Interviewer: The target is a STAS domain-containing protein, with this sequence: MEIEEKSVGNVEILSLNGRLDAYLSNGVERSINALIDKGSVRIVANFDGVEYISSSGLRVMLASLKRLKKVQGDIKLACLKPYVKEVFDIAGFTQLFEIYEREEEAVNSFKGKKL

The starting binder is a nanobody, numbered sequentially along its chain: QVQLVESGGGLVQPGGSLRLSCAASGFIFIFYAMNWVRQPPGKGLEWVSAIEGFFDDKYYADSVEGRFTIIRDNDKKMVYLQMTSLKTEDTAVYYCARVPIYLFFLGGFSGVPEGQGTQVTVSS

This is the structural model for those sequences.
């Protein structure tokens, strides 16, 4: 399964598996938009299964952050592998996203925050 | 070395058209929002238009909206400004400028000129 969804409290977790190319990125965008449409504003994207990200993947992550910020939500990233993290660094996305080593750290970062 | 090379300016009559070009090199183009800014005679820099790298979203100053079109070609690392219905107040040196996409997302910075610019003169 390329995209797996679960909830921990009021946090939605998307576990991504495969290459974040144009195809998977479209699926991720649909999943995130569906969550936002249902009122979910606290999202964690778990990248443990992702070893490659394209410009389409970067675009979807940025679009998702823009949409969530408009509803005072956030999307936080976890488990980025070294190559993907490097791409995020080069793009300057480490200035935009909260990035955690572990999924539970990202989930816990929403604890106590007023959203 | 970062280079932004503007071209395509010239002398035109009011109501005329011009297409400006900006050739970019020395940086990862897709990671920057690109802007056109202009400096009218005796005045400071004035923001004209912007286009994002990942999205095709385009932005225009009120004074040029409906008359100017910004265009981006990521394969050729080119930005264009198609100007129509030119007015005498459009007379300026035009520059392209780059802004890292994350800063553009956070605050919409227009960037600063890094090239020589191209002169546009609109007069009878």
């Amino acid at each position: 399964m390329e995209i797996e969804e679960k909830s921990v409290g009021n946090v939605e977790i998307l576990s991504l598996n495969g290459r974040l190319d144009a195809y998977l990125s479209n699926g991720v965008e649909r999943s995130i938009n569906a969550l936002i449409d249902k009122g979910s504003v606290r999202i964690v994207a778990n990248f443990d299964g992702v070893e490659y990200i394209s410009s389409s993947g970067l675009r979807v992550m940025l679009a998702s952050l823009k949409r969530l910020k408009k509803v005072q939500g956030d999307i936080k990233l976890a488990c980025l592998k070294p190559y993907v993290k490097e791409v995020f660094d080069i793009a300057g996305f480490t200035q935009l996203f909260e990035i955690y080593e572990r999924e539970e750290e990202a989930v816990n970062s929403f604890k106590g925050k007023k959203l | 070395q970062v280079q932004l090379v503007e071209s395509g300016g010239g002398l035109v009559q009011p109501g005329g058209s011009l297409r400006l070009s900006c050739a970019a090199s020395g940086f990862i183009f897709i990671f920057y929002a690109m802007n056109w800014v202009r400096q009218p005679p005796g005045k400071g820099l004035e923001w004209v238009s912007a286009i994002e790298g990942f999205f095709d979203d385009k932005y225009y100053a009120d004074s040029v909206e409906g008359r100017f079109t910004i265009i981006r070609d990521n394969d050729k690392k080119m930005v264009y400004l198609q100007m129509t219905s030119l007015k005498t107040e459009d007379t300026a040196v035009y520059y392209c400028a780059r802004v890292p996409i994350y800063l553009f997302f956070l605050g919409g910075f227009s960037g600063v000129p890094e090239g020589q610019g191209t002169q546009v003169t609109v007069s009878s």

Designer: Every structure and every effect on binding here comes from a computational prediction, and none is measured.

Interviewer: What does F55Q in the binder do?

Designer: It reduces predicted binding. Binder F55 lies against target R59, L62 and A63, all on a helix, whereas the glutamine mutant cannot be placed with confidence. A polar amide is probably a poor substitute for the ring on this patch.

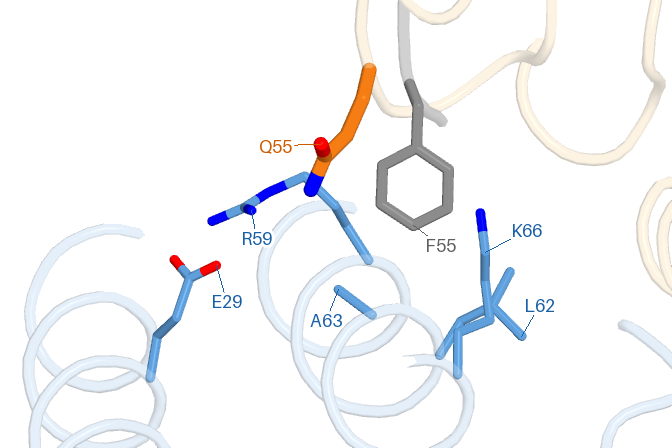
F55Q, with the old side chain in gray, the new one in orange, and target residues including R59, L62 and A63 in blue. These views use one predicted model apiece and draw its polar contacts as dashes; the text goes by what most predictions agree on, which may be fewer bonds.

Interviewer: And next door, F54N?

Designer: Predicted binding is reduced here too. The ring of F54 rests on target S55, L58, R59 and F93, and with asparagine there is no dependable model of the complex. A short polar side chain presumably cannot span those residues. The starting design remains the running best.

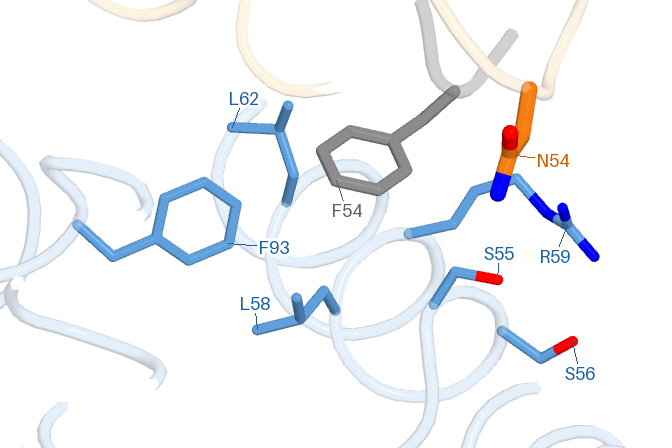
F54N, overlaid on the earlier design's pose, with target S55, L58, R59 and F93.

Interviewer: How does I101V fare?

Designer: Predicted binding is greatly improved, and this mutant becomes the running best. Isoleucine only grazes target L62, A91 and F93, while valine, one carbon smaller, brushes just A91 and F93. Less bulk may let the neighbours settle better, but such faint contacts do not explain so large a gain.

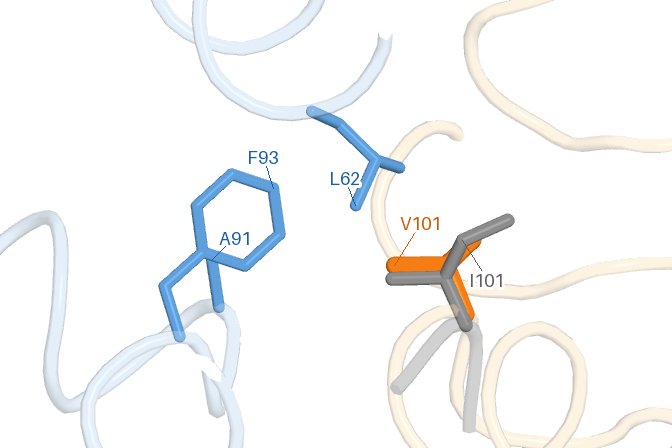
I101V beside target L62, A91 and F93.

Interviewer: With V101 in place, what about F54I/Y102W/F105I?

Designer: That sharply reduces predicted binding. Besides changing F54, it replaces Y102, which covers target G92, Q95 and L96, and F105, which nestles against target L62, L65, K66 and L96. The mutant's position on the target is uncertain, and this result alone cannot apportion the loss among the edits.

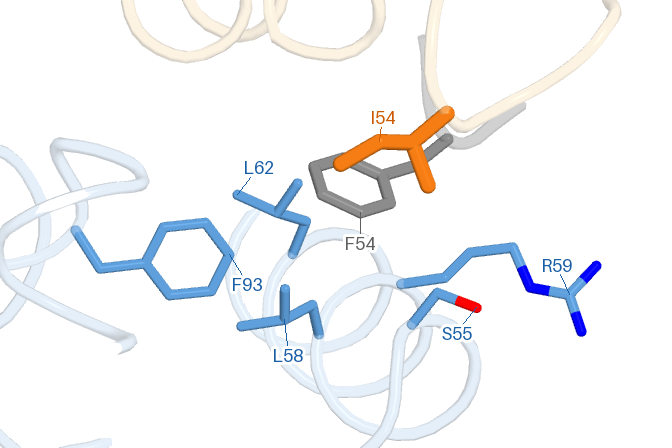
The F54I edit with target S55, L58, R59, L62 and F93.

Interviewer: What happens with F55K/Y102R/F105I?

Designer: Again predicted binding is greatly reduced. The aromatic rings that meet the target around L62 and L96 are replaced, and no reliable arrangement emerges. New positive charge near target R59 and K66 could be unfavorable, as could the lost ring surface, but these effects are not separated.

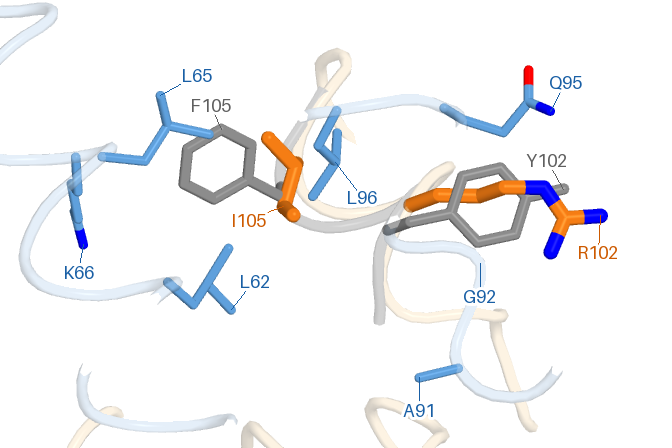
F105I and Y102R, superimposed on the earlier design's pose, with target L62, L65, K66, G92, Q95 and L96.

Interviewer: How about F31L?

Designer: Predicted binding is essentially unchanged, so the running best keeps F31. Phenylalanine reaches target L58, I90 and A91; leucine gives up L58 but holds the others. That suggests a somewhat smaller hydrophobic side chain is enough here.

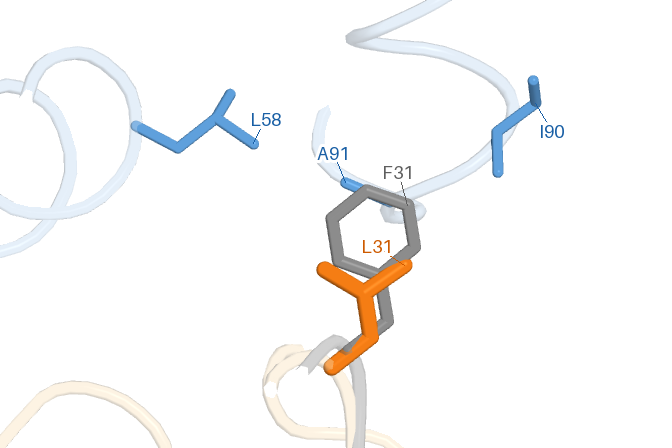
F31L next to target L58, I90 and A91.

Interviewer: What does F54M give?

Designer: A large reduction in predicted binding. Methionine still meets target L58, R59 and F93 and loses only S55, so the contacts alone hardly account for the drop. My inference is that the site prefers a flat, rigid ring to a flexible chain, even a hydrophobic one.

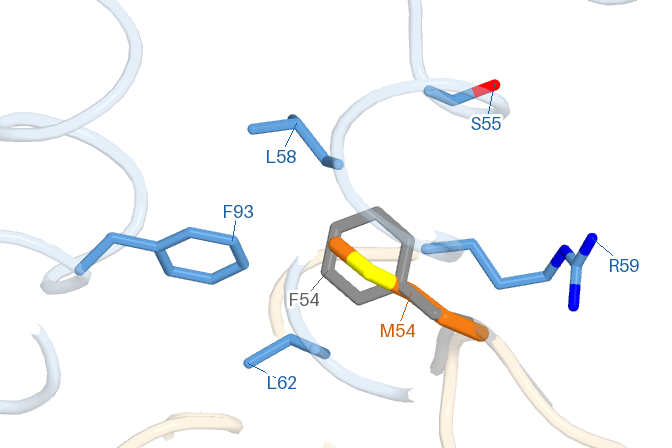
F54M among target S55, L58, R59, L62 and F93.

Interviewer: And F105V?

Designer: Predicted binding is strongly reduced. F105 stretches across target L62, L65, K66 and L96, while the valine mutant has no trustworthy placement. A short, branched side chain probably cannot cover this leucine-rich surface.

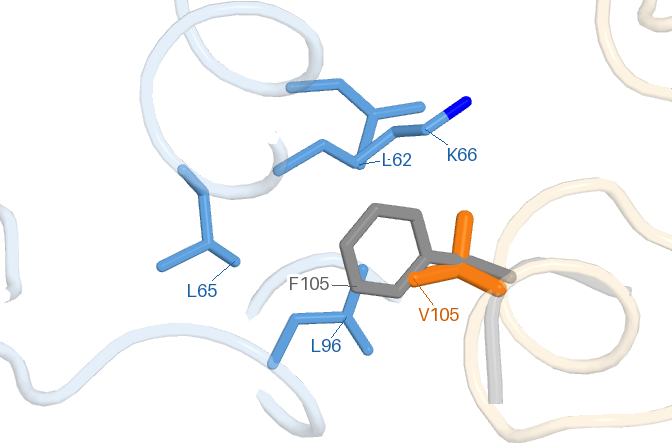
F105V with target L62, L65, K66 and L96.

Interviewer: Where does Y102A come out?

Designer: It reduces predicted binding. Alanine stays in touch with target G92 and L96 but loses tyrosine's contact with Q95. Target G92 is a loop residue with no side chain, so it may leave room for a broad ring that a methyl group cannot fill.

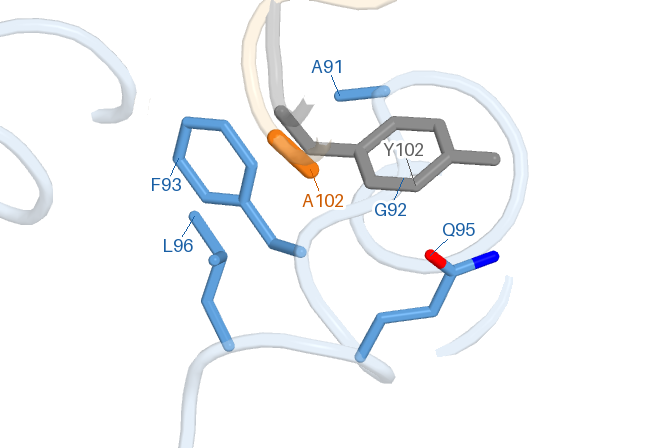
Y102A near target G92, Q95 and L96.

Interviewer: At the same position, what about Y102W?

Designer: Predicted binding is improved, and W102 joins V101 in the running best. Tryptophan meets the same target residues as tyrosine, G92, Q95 and L96, perhaps covering them more fully. This also suggests that the loss with F54I/Y102W/F105I comes from one or both isoleucines.

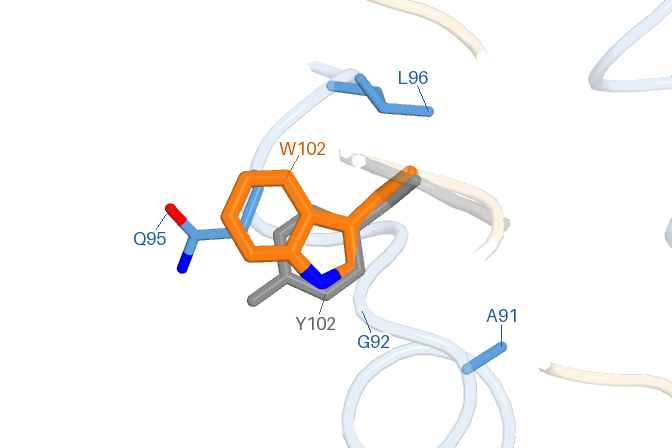
Y102W alongside target A91, G92, Q95 and L96.

Interviewer: What is the effect of F105D?

Designer: It reduces predicted binding severely. The ring's contacts with target L62, L65, K66 and L96 give way to a complex too uncertain to read. Aspartate might in principle pair with K66, but burying a charge among leucines is likely costly, and the ring's surface is lost too.

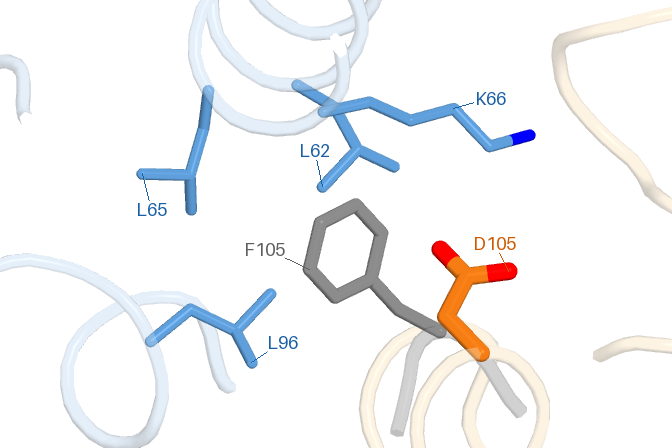
F105D, laid over the earlier design's pose, with target L62, L65, K66 and L96.

Interviewer: How does G53S/F55L/W102Y compare?

Designer: It leaves predicted binding about the same, and the running best stands. Neither glycine nor serine at binder position 53 has a lasting target contact. L55 keeps target L62 and A63 but lets go of R59, while binder F54 gains L62. Y102 has the same partners as W102. Since reverting to tyrosine would be expected to cost something, the other edits may compensate.

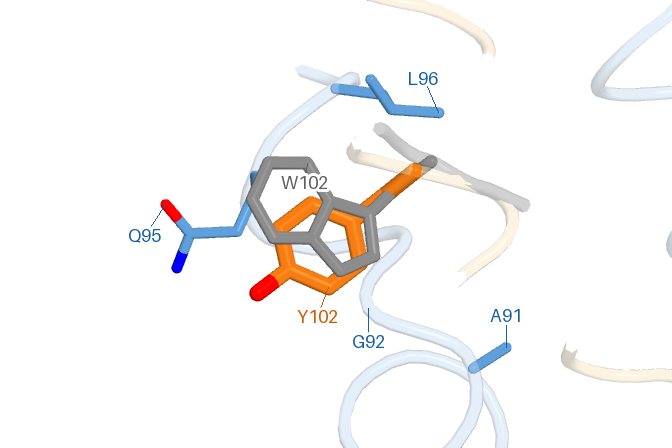
The W102Y edit with target A91, G92, Q95 and L96.

Interviewer: And F55L/D57E/V101P?

Designer: Predicted binding is much reduced, and the new contacts cannot be assigned reliably. Binder D57 forms a salt bridge with target K66 in the starting design but has no consistent partner in the running best, where V101 only skims target A91 and F93. Proline could distort the binder's loop, though nothing isolates it from the other edits.

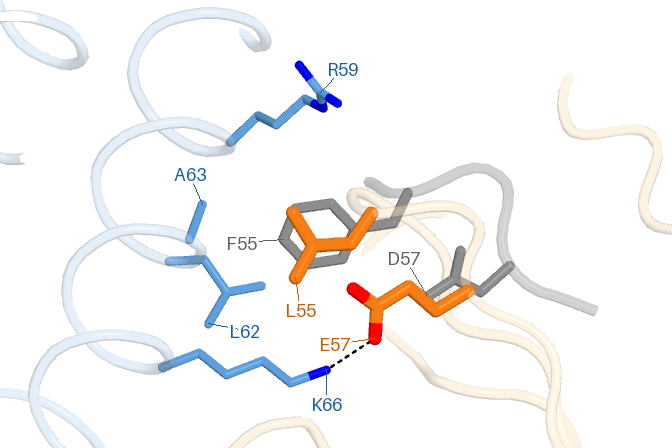
F55L and D57E with target R59, L62, A63 and K66.

Interviewer: What comes of F31W?

Designer: There is no real change in predicted binding, so F31 stays. Tryptophan retains target L58, I90 and A91 and adds a hydrogen bond to target S55. Such a bond need not bring a gain, since both partners can otherwise bond to water. Together with F31L, this points to a position that accepts hydrophobic side chains of several sizes.

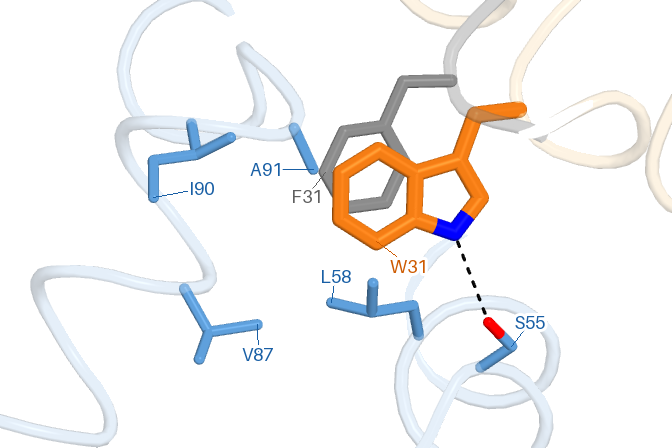
F31W beside target S55, L58, I90 and A91.

Interviewer: What about F54I on its own?

Designer: Predicted binding is greatly reduced. F54's fit against target L58, R59 and F93 is replaced by an uncertain placement. Isoleucine, like methionine, is hydrophobic yet falls well short, which strengthens the inference that the aromatic shape matters.

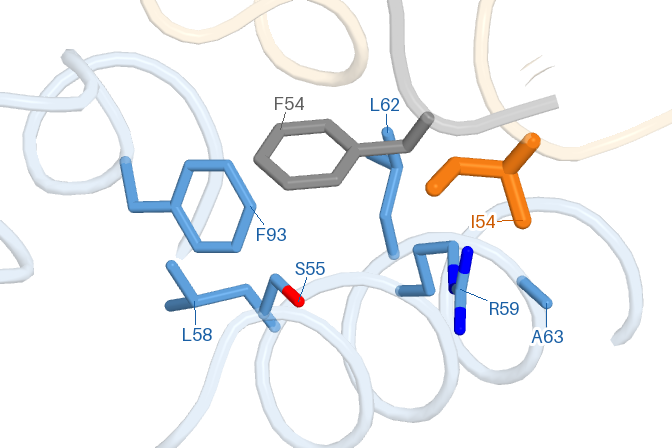
F54I with target S55, L58, R59, L62 and F93.

Interviewer: How does I30L/F55L/G108V do?

Designer: It improves predicted binding, and all three edits enter the running best. L30, like isoleucine, just brushes target S55, and binder position 108 has no stable target contact before or after. Once more, binder L55 keeps target L62 and A63 without R59, and F54 picks up L62. That rearrangement also appears in G53S/F55L/W102Y with no net gain, so no single edit can take the credit.

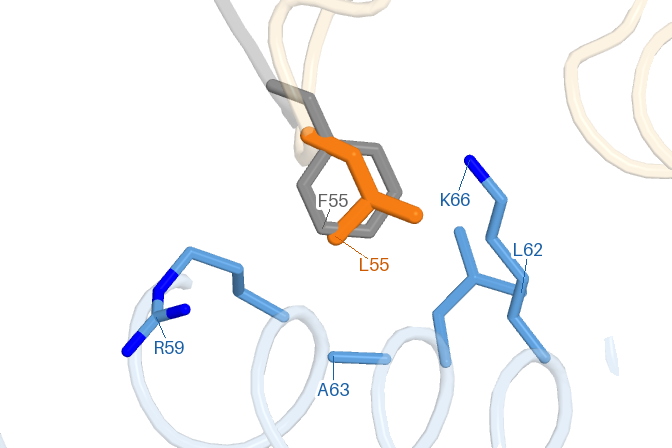
The F55L edit near target R59, L62, A63 and K66.

Interviewer: From there, what does F105L do?

Designer: Predicted binding is heavily reduced. Leucine holds on to target L62 but loses L65, K66 and L96. As with valine, being hydrophobic seems insufficient without the reach of the ring.

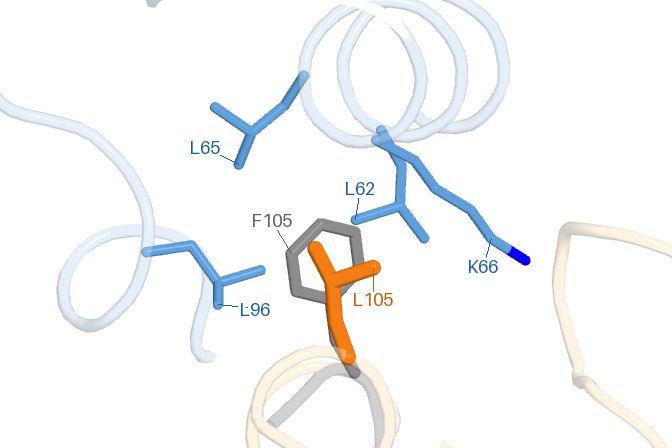
F105L with target L62, L65, K66 and L96.

Interviewer: And L30Q/F31V/Y59D?

Designer: That brings a large reduction in predicted binding. Q30 turns a glancing contact with target S55 into a hydrogen bond, but V31 keeps only target A91, losing L58 and I90. Binder Y59 lightly touches target K66, whereas D59 finds no steady partner. The unedited F105 also loses target L65, K66 and L96, suggesting a wider shift that cannot be traced to one edit.

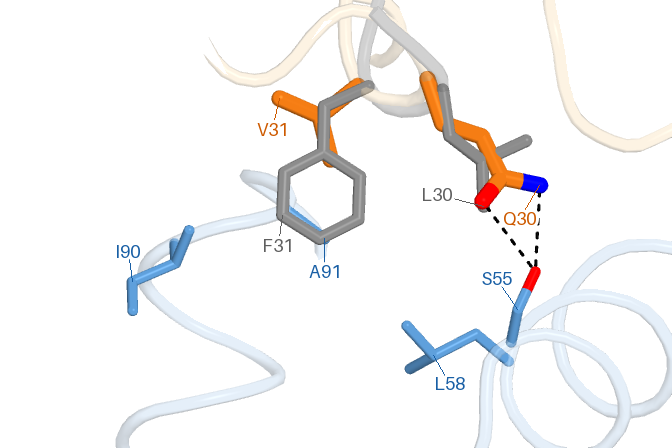
F31V and L30Q with target S55, L58, I90 and A91.

Interviewer: Which design is best overall?

Designer: The one carrying I30L/F55L/I101V/Y102W/G108V. Its predicted binding is greatly improved over the start, and its interface is modelled with confidence. Its sequence is: QVQLVESGGGLVQPGGSLRLSCAASGFIFLFYAMNWVRQPPGKGLEWVSAIEGFLDDKYYADSVEGRFTIIRDNDKKMVYLQMTSLKTEDTAVYYCARVPVWLFFLGVFSGVPEGQGTQVTVSS

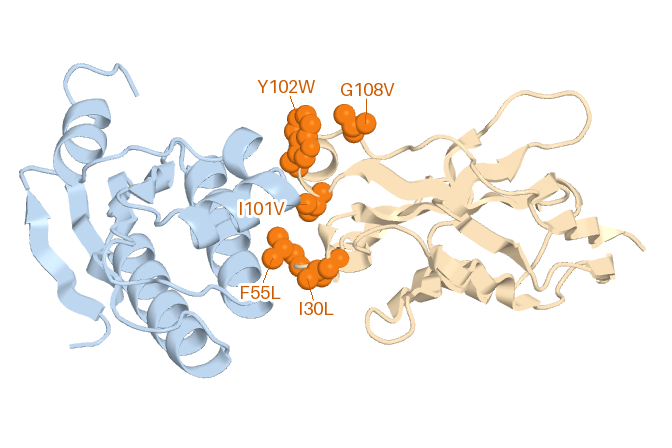
The whole final complex, with the target in pale blue, the binder in pale orange and the side chains that differ from the start as orange spheres.

Interviewer: What does this target want from a binder?

Designer: The predictions favor broad hydrophobic cover of its helical surface, anchored by phenylalanines at binder positions 54 and 105. F54 sits on target L58, R59, L62 and F93, and F105 on target L62, L65, K66 and L96. Every replacement tried at either position reduces predicted binding. Over target G92, Q95 and L96, position 102 does best with a large ring: tryptophan ranks above tyrosine, and tyrosine above alanine.

Position 31 accepts leucine, phenylalanine or tryptophan against target I90 and A91. Position 55 suits phenylalanine or, in the company of other edits, leucine, and at 101 valine is strongly preferred to isoleucine. Binder L106 on target L96 and a salt bridge from binder D57 to target K66 complete the modelled interface, though neither is tested alone.

The predictions argue against polar or charged replacements at 54, 55 and 105, against cutting 102 down to alanine, and against trading either anchoring ring for an aliphatic side chain.